The target is a FIST domain-containing protein from bacteria, and the sequence shown may be one domain of it. The binder is a nanobody, a single antibody domain that reaches its target mainly through three loops, CDR1, CDR2 and CDR3. Numbering simply counts along each chain as shown, not by an antibody scheme.

Target: MKQVTFKEKYPVFTLDILKTESRFSSVNEIISYFQEKIEDHPVAVFISTFNHFSHTKNLGELGEINSEIVDAQNIIFCFGKELPNALVLAVRPRSIGVAEFSDRFVISFMETPSPQTTVTIEAWIKSVVA

Starting binder: QVQLQESGGGLVQAGGSLRLSCAASGSITVSYRLGWYRQAPGKEREFVAGIRLYGSATYADSVKGRFTISRDNDTVYLQMNSLKPEDTAVYYCAAEDMRYKFRKQPPIYWGQGTQVTVSS

The predicted pose of the binder on its target:
Amino acid sequence: MKQVTFKEKYPVFTLDILKTESRFSSVNEIISYFQEKIEDHPVAVFISTFNHFSHTKNLGELGEINSEIVDAQNIIFCFGKELPNALVLAVRPRSIGVAEFSDRFVISFMETPSPQTTVTIEAWIKSVVA
Amino acid sequence: QVQLQESGGGLVQAGGSLRLSCAASGSITVSYRLGWYRQAPGKEREFVAGIRLYGSATYADSVKGRFTISRDNDTVYLQMNSLKPEDTAVYYCAAEDMRYKFRKQPPIYWGQGTQVTVSS
């Protein structure tokens, strides 16, 4: 799994998984798997999923989708073990994005303020590989 | 809304093996963890093992390495190897909706229980 700087500012962890390497065959299955990981975590809470592909497609002419992306969803969740100040609310809850291409899935999340939670999310994403 | 039927309990000598089965029916969603609890005489019911739809498994420390939980759709199996007299208990199949895990009394559906007795 690699870390990239998105738009020269935003630290993003990303992993490309060939469909031949994946335990799962769809974005729905990967999102459901992450829901299980979140729900089994001792402090994390599942909040919602967001079908980004359907939303952007439903905008019609107002929306634009990269033609290589054939599906995309976000799963929204929070660890939230501490609430030390108001500013944490700007960076919580968290999201994992799952995008599908013809031959692969691309799974990404923004670096968390806590390195421990980044490591946890990385482990969940790596476990998608068979 | 969820119904559970266990089978496979019995009497076995220490060091032996048993396989428990549980058929679950009703409104089972991805949020459910299916699994097993056990209750020995005079003790509180305790978690043994649980498994999610996509195969993520959790075990109590006391059974790690000896017990294996598996799932085929809505049927759950518990393979119990290297059994000890301390494993003697009534084993209950359980279905837990993990969306409510932080509630004071999370909802759990229970089977009727099956006796496992491990003789020395």

Where does the binder sit? Its site centers on a target helix running from about E29 to D40, with the loop residues R23 and F24 on one side and H41 to A44 on the other, and strand residues F46 and I47 nearby. Acidic side chains stand out here: E29, E36, E39 and D40. All the poses and binding verdicts below are computed; none has been measured. Each candidate is compared with the reference, the best design so far, which at first is the starting binder.

## R52K + S31G

Would R52K + S31G be a gain or a loss for binding to the target? In the reference, R52 in CDR2 lies against the target's E36 and D40 and forms salt bridges with E39 and D40. S31 in CDR1 hydrogen-bonds to Q35.

A loss, and a large one, by prediction. The model no longer settles on a reliable placement, so there are no new contacts to read. Glycine has no side chain to replace serine's hydrogen bond, which may contribute, but the two changes can't be separated. The reference stays.

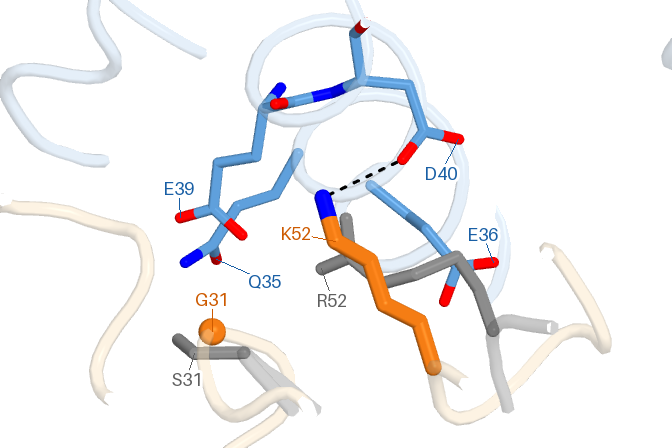
R52K and S31G near target residues Q35, E36, E39 and D40, with the old side chains gray, the new ones orange and the target's residues blue. Dashes in these pictures mark polar contacts in a single prediction; the text follows the consensus of the predictions, so the two can differ.

## Y54D

Does the Y54D variant weaken or strengthen the association of the binder with the target? Y54, in CDR2, has the broadest contact in the reference: its side chain lies among the target's F24, E29, S32, Y33 and E36, and its backbone hydrogen-bonds to E36.

It weakens it, with a large predicted drop. No dependable pose remains. Aspartate lacks the aromatic ring that covers this patch, a likely reason for the loss. The reference is unchanged.

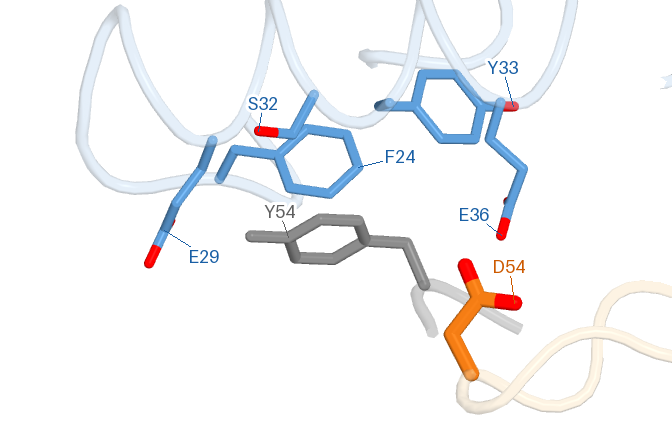
Y54D beside target residues F24, E29, S32, Y33 and E36.

## S31K

Is the S31K variant better, worse, or the same as the reference for binding the target? The residue being replaced, S31, offers a small hydroxyl group that hydrogen-bonds to the target's Q35.

About the same, by prediction. K31 keeps the hydrogen bond to Q35 and also rests against it, while F102, in CDR3, loses its contact with P42. Lysine is longer but still polar, which may be why the bond survives. With no clear advantage, the change is not carried forward.

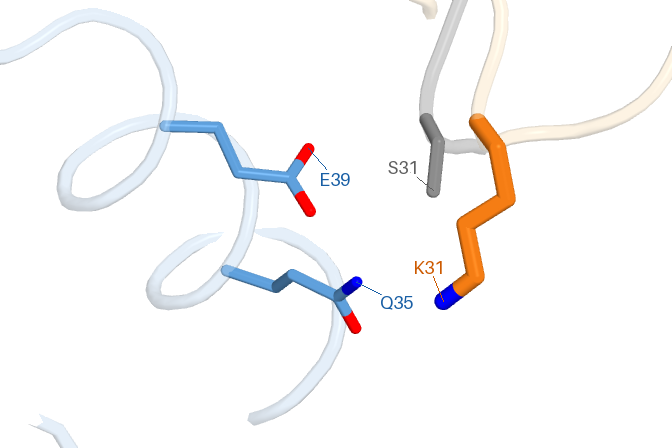
S31K with target residues Q35 and E39.

## V30I + M98T

Would V30I + M98T be a gain or a loss for binding to the target? V30, in CDR1, touches E36 on the target's helix. M98, in CDR3, lies against E39.

A gain, the model predicts. I30 now reaches S32 as well as E36, T98 both touches E39 and hydrogen-bonds to it, and the unchanged S31 gains a hydrogen bond to E39. Threonine's polar group probably suits an acidic neighbor better than methionine does, though the pair was tried together and neither change can take the credit alone. Both are carried forward in the new reference.

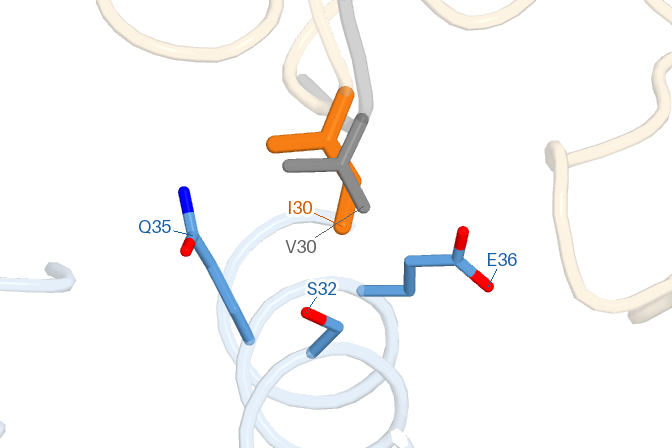
V30I next to target residues S32, Q35 and E36.

## F102W

Does the F102W variant weaken or strengthen the association of the binder with the target? F102, in CDR3, sits against P42 and V43 in the loop after the target's helix.

It does neither, by prediction. W102 trades those contacts for a hydrogen bond to the backbone of P42 and a contact with V45. One large aromatic side chain replaces another, so the loop plausibly accepts both. F102 stays in the reference.

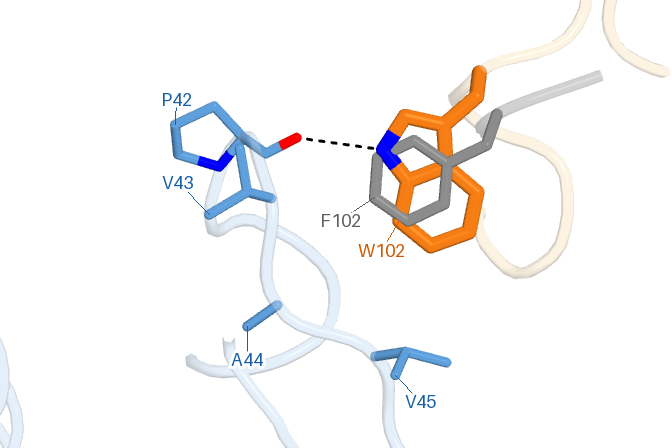
F102W near target residues P42, V43, A44 and V45.

## R52I

Is the R52I variant better, worse, or the same as the reference for binding the target? R52 still carries its positive charge into the acidic stretch of the helix, touching E36 and D40 and forming salt bridges with E39 and D40.

Much worse, by prediction, and no trustworthy pose comes back. Isoleucine is uncharged and cannot form those salt bridges, which probably accounts for much of the fall. The reference keeps R52.

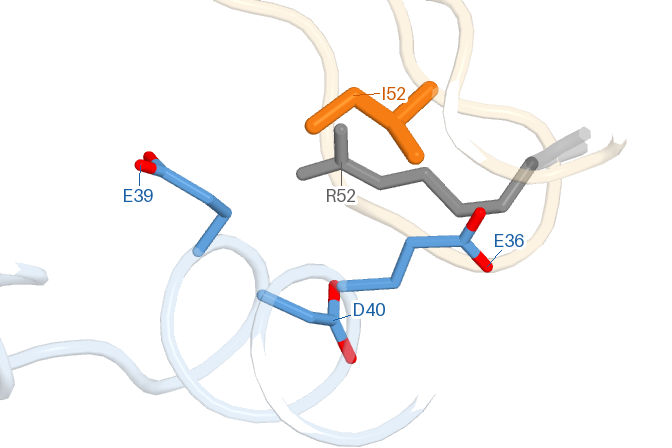
R52I facing target residues E36, E39 and D40.

## S31T + T98Y + F102V

Would S31T + T98Y + F102V be a gain or a loss for binding to the target? Here S31 hydrogen-bonds to E39, T98 hydrogen-bonds to E39 and rests against it, and F102 covers P42 and V43.

A loss, predicted to be large. The binder's placement becomes uncertain. Valine gives up the aromatic ring at 102, which may matter, but three contacting residues change at once and nothing here tells them apart. None is kept.

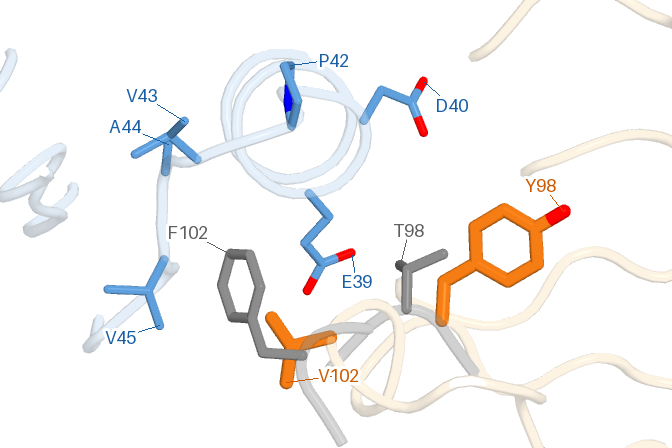
F102V and T98Y around target residues E39, D40, P42, V43, A44 and V45.

## G55S

Does the G55S variant weaken or strengthen the association of the binder with the target? G55, in CDR2, has no side chain and only grazes the target's E36.

It strengthens it, by prediction. S55 makes hydrogen bonds to E36 through both its backbone and its side chain, and lies against it too. R52 gives up its packing contact with D40 in the same model. A small polar group beside an acidic residue is a likely reason for the gain. G55S joins the reference.

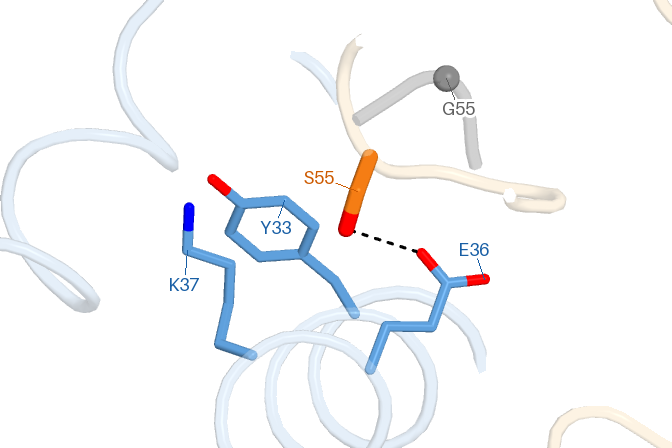
G55S with target residues Y33, E36 and K37.

## Y54H + K101Y

Is the Y54H + K101Y variant better, worse, or the same as the reference for binding the target? Y54 spans F24, E29, S32, Y33 and E36, with backbone hydrogen bonds to R23 and E36. K101, in CDR3, lies against E39, and its side chain hydrogen-bonds to the backbone of I38, E39, H41 and A44.

Much worse, the prediction says, with no firm pose. Tyrosine lacks lysine's positive charge, and histidine is smaller than tyrosine; either could hurt, and the pair leaves their shares unknown. The reference holds.

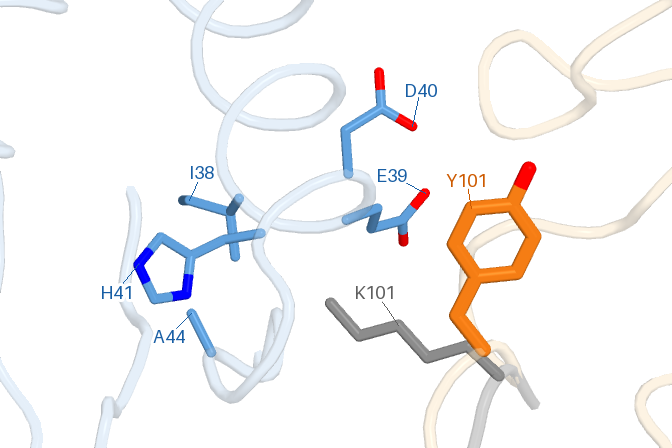
K101Y laid onto the earlier design's pose, with target residues I38, E39, D40, H41 and A44.

## L53V + S56D + D97N

Would L53V + S56D + D97N be a gain or a loss for binding to the target? L53, in CDR2, hydrogen-bonds to E36 through its backbone. S56, also in CDR2, and D97, in CDR3, have no steady contact with the target.

A gain, by prediction. V53 keeps the backbone hydrogen bond, D56 forms a salt bridge with the target's R23, and N97 still touches nothing steadily. Elsewhere, T98 packs against E39 and R99 against F46. The new pairing of opposite charges is a plausible contributor, but the three changes are not tested apart. All three enter the reference.

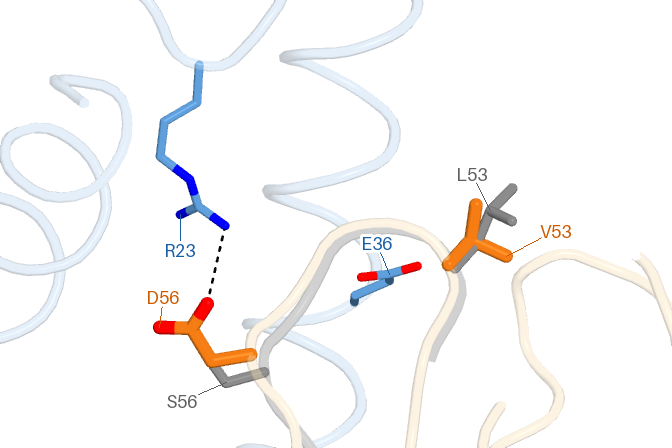
L53V and S56D near target residues R23 and E36.

## Q105D + P106A + I108V

Does the Q105D + P106A + I108V variant weaken or strengthen the association of the binder with the target? All three residues belong to CDR3, and none has a steady contact with the target.

It does neither, by prediction. The replacements make no steady contact either, although R52 regains packing against D40. Their distance from the target probably explains the small effect. The reference stays as it is.

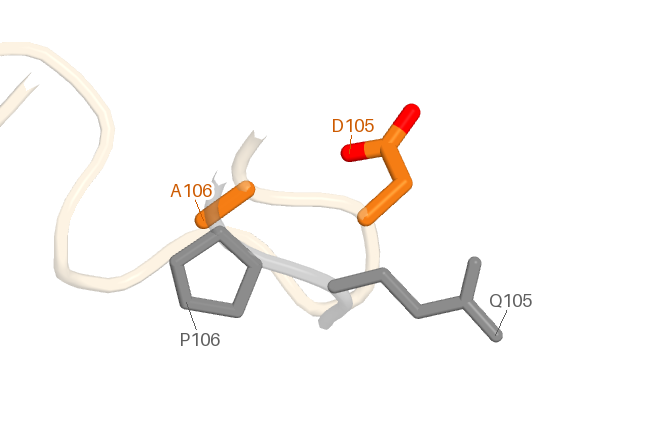
Q105D and P106A, with no target residue close enough to be drawn.

## I108V

Is the I108V variant better, worse, or the same as the reference for binding the target? This is one of those CDR3 changes on its own, at a residue that does not steadily touch the target.

The same, or close to it, by prediction. V108 makes no steady contact, and one modest hydrophobic side chain replaces another, so a small effect is unsurprising. I108 remains.

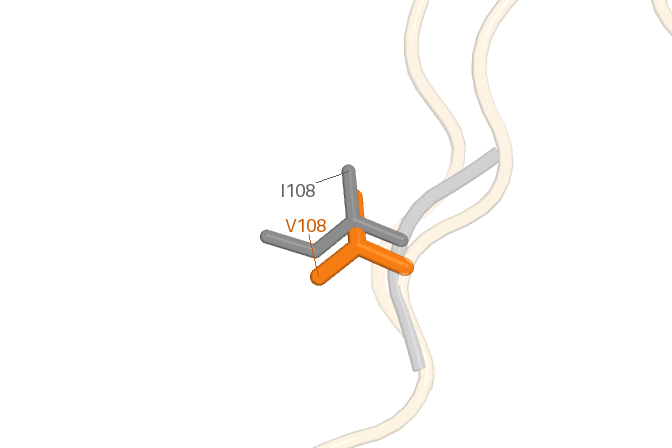
I108V, with no target residue close enough to be drawn.

## S31T + Y54R + K101R

Would S31T + Y54R + K101R be a gain or a loss for binding to the target? S31 now hydrogen-bonds to both Q35 and E39. Y54 keeps its wide contact around F24, E29, S32, Y33 and E36, and K101 its hydrogen bonds to the backbone of I38, E39, H41 and A44.

A loss, and a large one, as predicted. The model gives no settled pose. Arginine at 54 brings a positive charge toward acidic residues but loses the aromatic ring, which may be the greater cost. The trio cannot show which change matters most, and none is adopted.

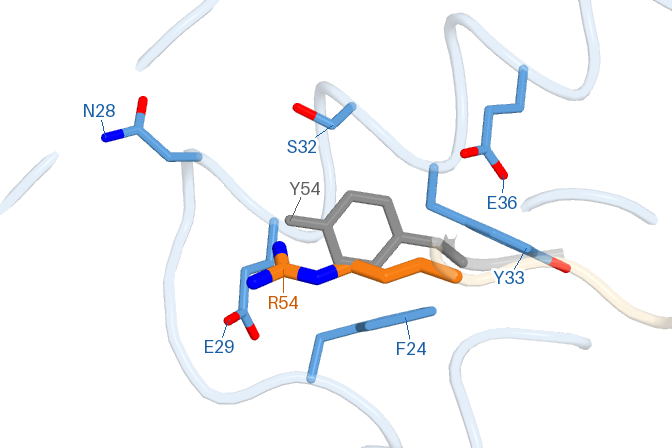
Y54R laid onto the earlier design's pose, with target residues F24, N28, E29, S32, Y33 and E36.

## Y32F + Q105D

Does the Y32F + Q105D variant weaken or strengthen the association of the binder with the target? Y32, in CDR1, and Q105, in CDR3, both lack steady target contacts.

Neither, by prediction. F32 and D105 make no steady contact, and T98 loses its packing against E39. The contacts don't show why that loss carries no clear cost. The reference is kept.

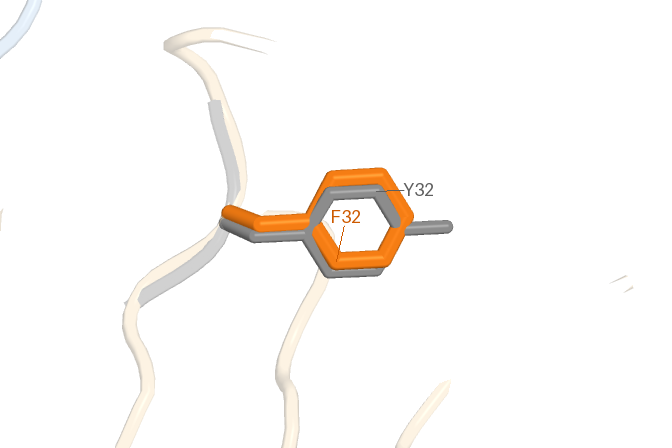
Y32F, with no target residue close enough to be drawn.

## I30L + S31N + T98D

Is the I30L + S31N + T98D variant better, worse, or the same as the reference for binding the target? I30 touches S32 and E36, S31 hydrogen-bonds to Q35 and E39, and T98 hydrogen-bonds to E39 while resting against it.

Much worse, by prediction, and the pose is no longer dependable. Aspartate at 98 would put a negative charge near the negative E39, a possible cause, though the other two changes may share in it. All three are dropped.

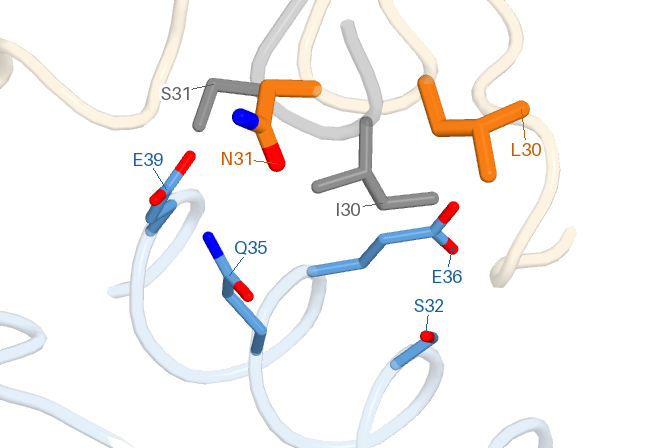
S31N and I30L laid onto the earlier design's pose, with target residues S32, Q35, E36 and E39.

## P106A

Would P106A be a gain or a loss for binding to the target? P106, in CDR3, has no steady contact with the target.

Neither one, by prediction. A106 makes none either, while R52 again packs against D40. The site seems indifferent to this side chain, probably because it lies away from the target. P106 stays.

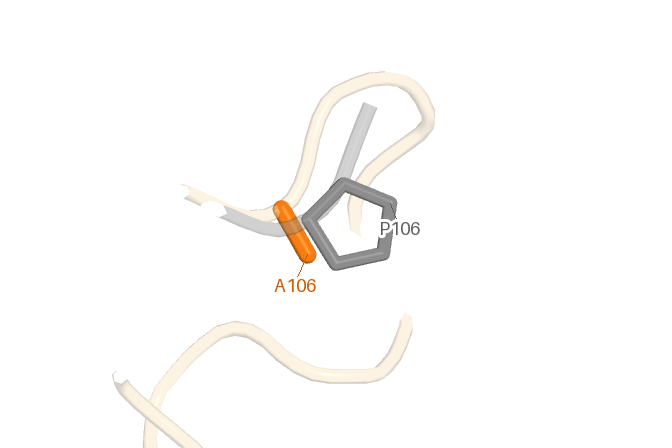
P106A, with no target residue close enough to be drawn.

## What this target wants from a binder

Which design comes out best? It is the one carrying V30I + M98T, G55S and L53V + S56D + D97N, and it is predicted to be far better than the starting binder.

Final binder: QVQLQESGGGLVQAGGSLRLSCAASGSITISYRLGWYRQAPGKEREFVAGIRVYSDATYADSVKGRFTISRDNDTVYLQMNSLKPEDTAVYYCAAENTRYKFRKQPPIYWGQGTQVTVSS

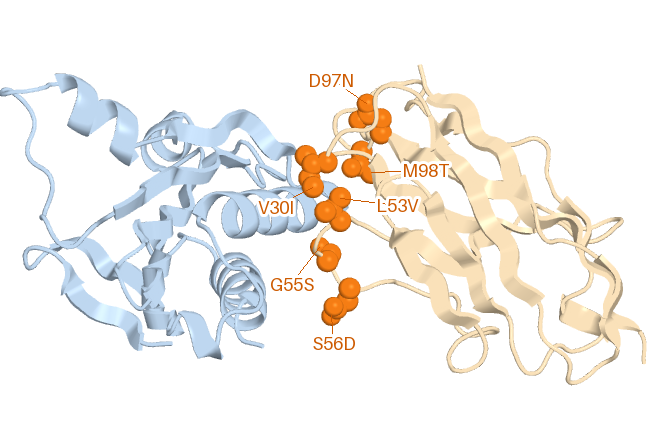
The whole final complex, with the target pale blue, the binder pale orange and the side chains that differ from the start shown as orange spheres.

Which positions carry the interface? The predictions favor keeping Y54 as a broad aromatic contact on the helix: aspartate alone is costly there, and histidine and arginine appear only in failing combinations. They also favor arginine at 52, facing E39 and D40. Isoleucine alone fails, and lysine fails alongside S31G, so its own effect is unknown. K101 looks worth keeping for its bonds to the target's backbone, though its replacements were never tested alone.

What suits the neighboring positions? A serine at 55 is favored beside E36. Isoleucine at 30, threonine at 98 and aspartate at 56, opposite R23, all arrive in successful combinations, so their separate value is less certain. At 102, phenylalanine and tryptophan look equivalent, while valine appears only in a failing trio. At 31, serine and lysine both serve; glycine, threonine and asparagine appear only in failing groups.

What should be avoided? Chiefly, losing the aromatic ring at 54 or the positive charge at 52. Adding negative charge close to the helix's acidic residues also looks risky. Changes at 32, 105, 106 and 108, away from the target, have little predicted effect, so effort is better spent on the residues that touch it.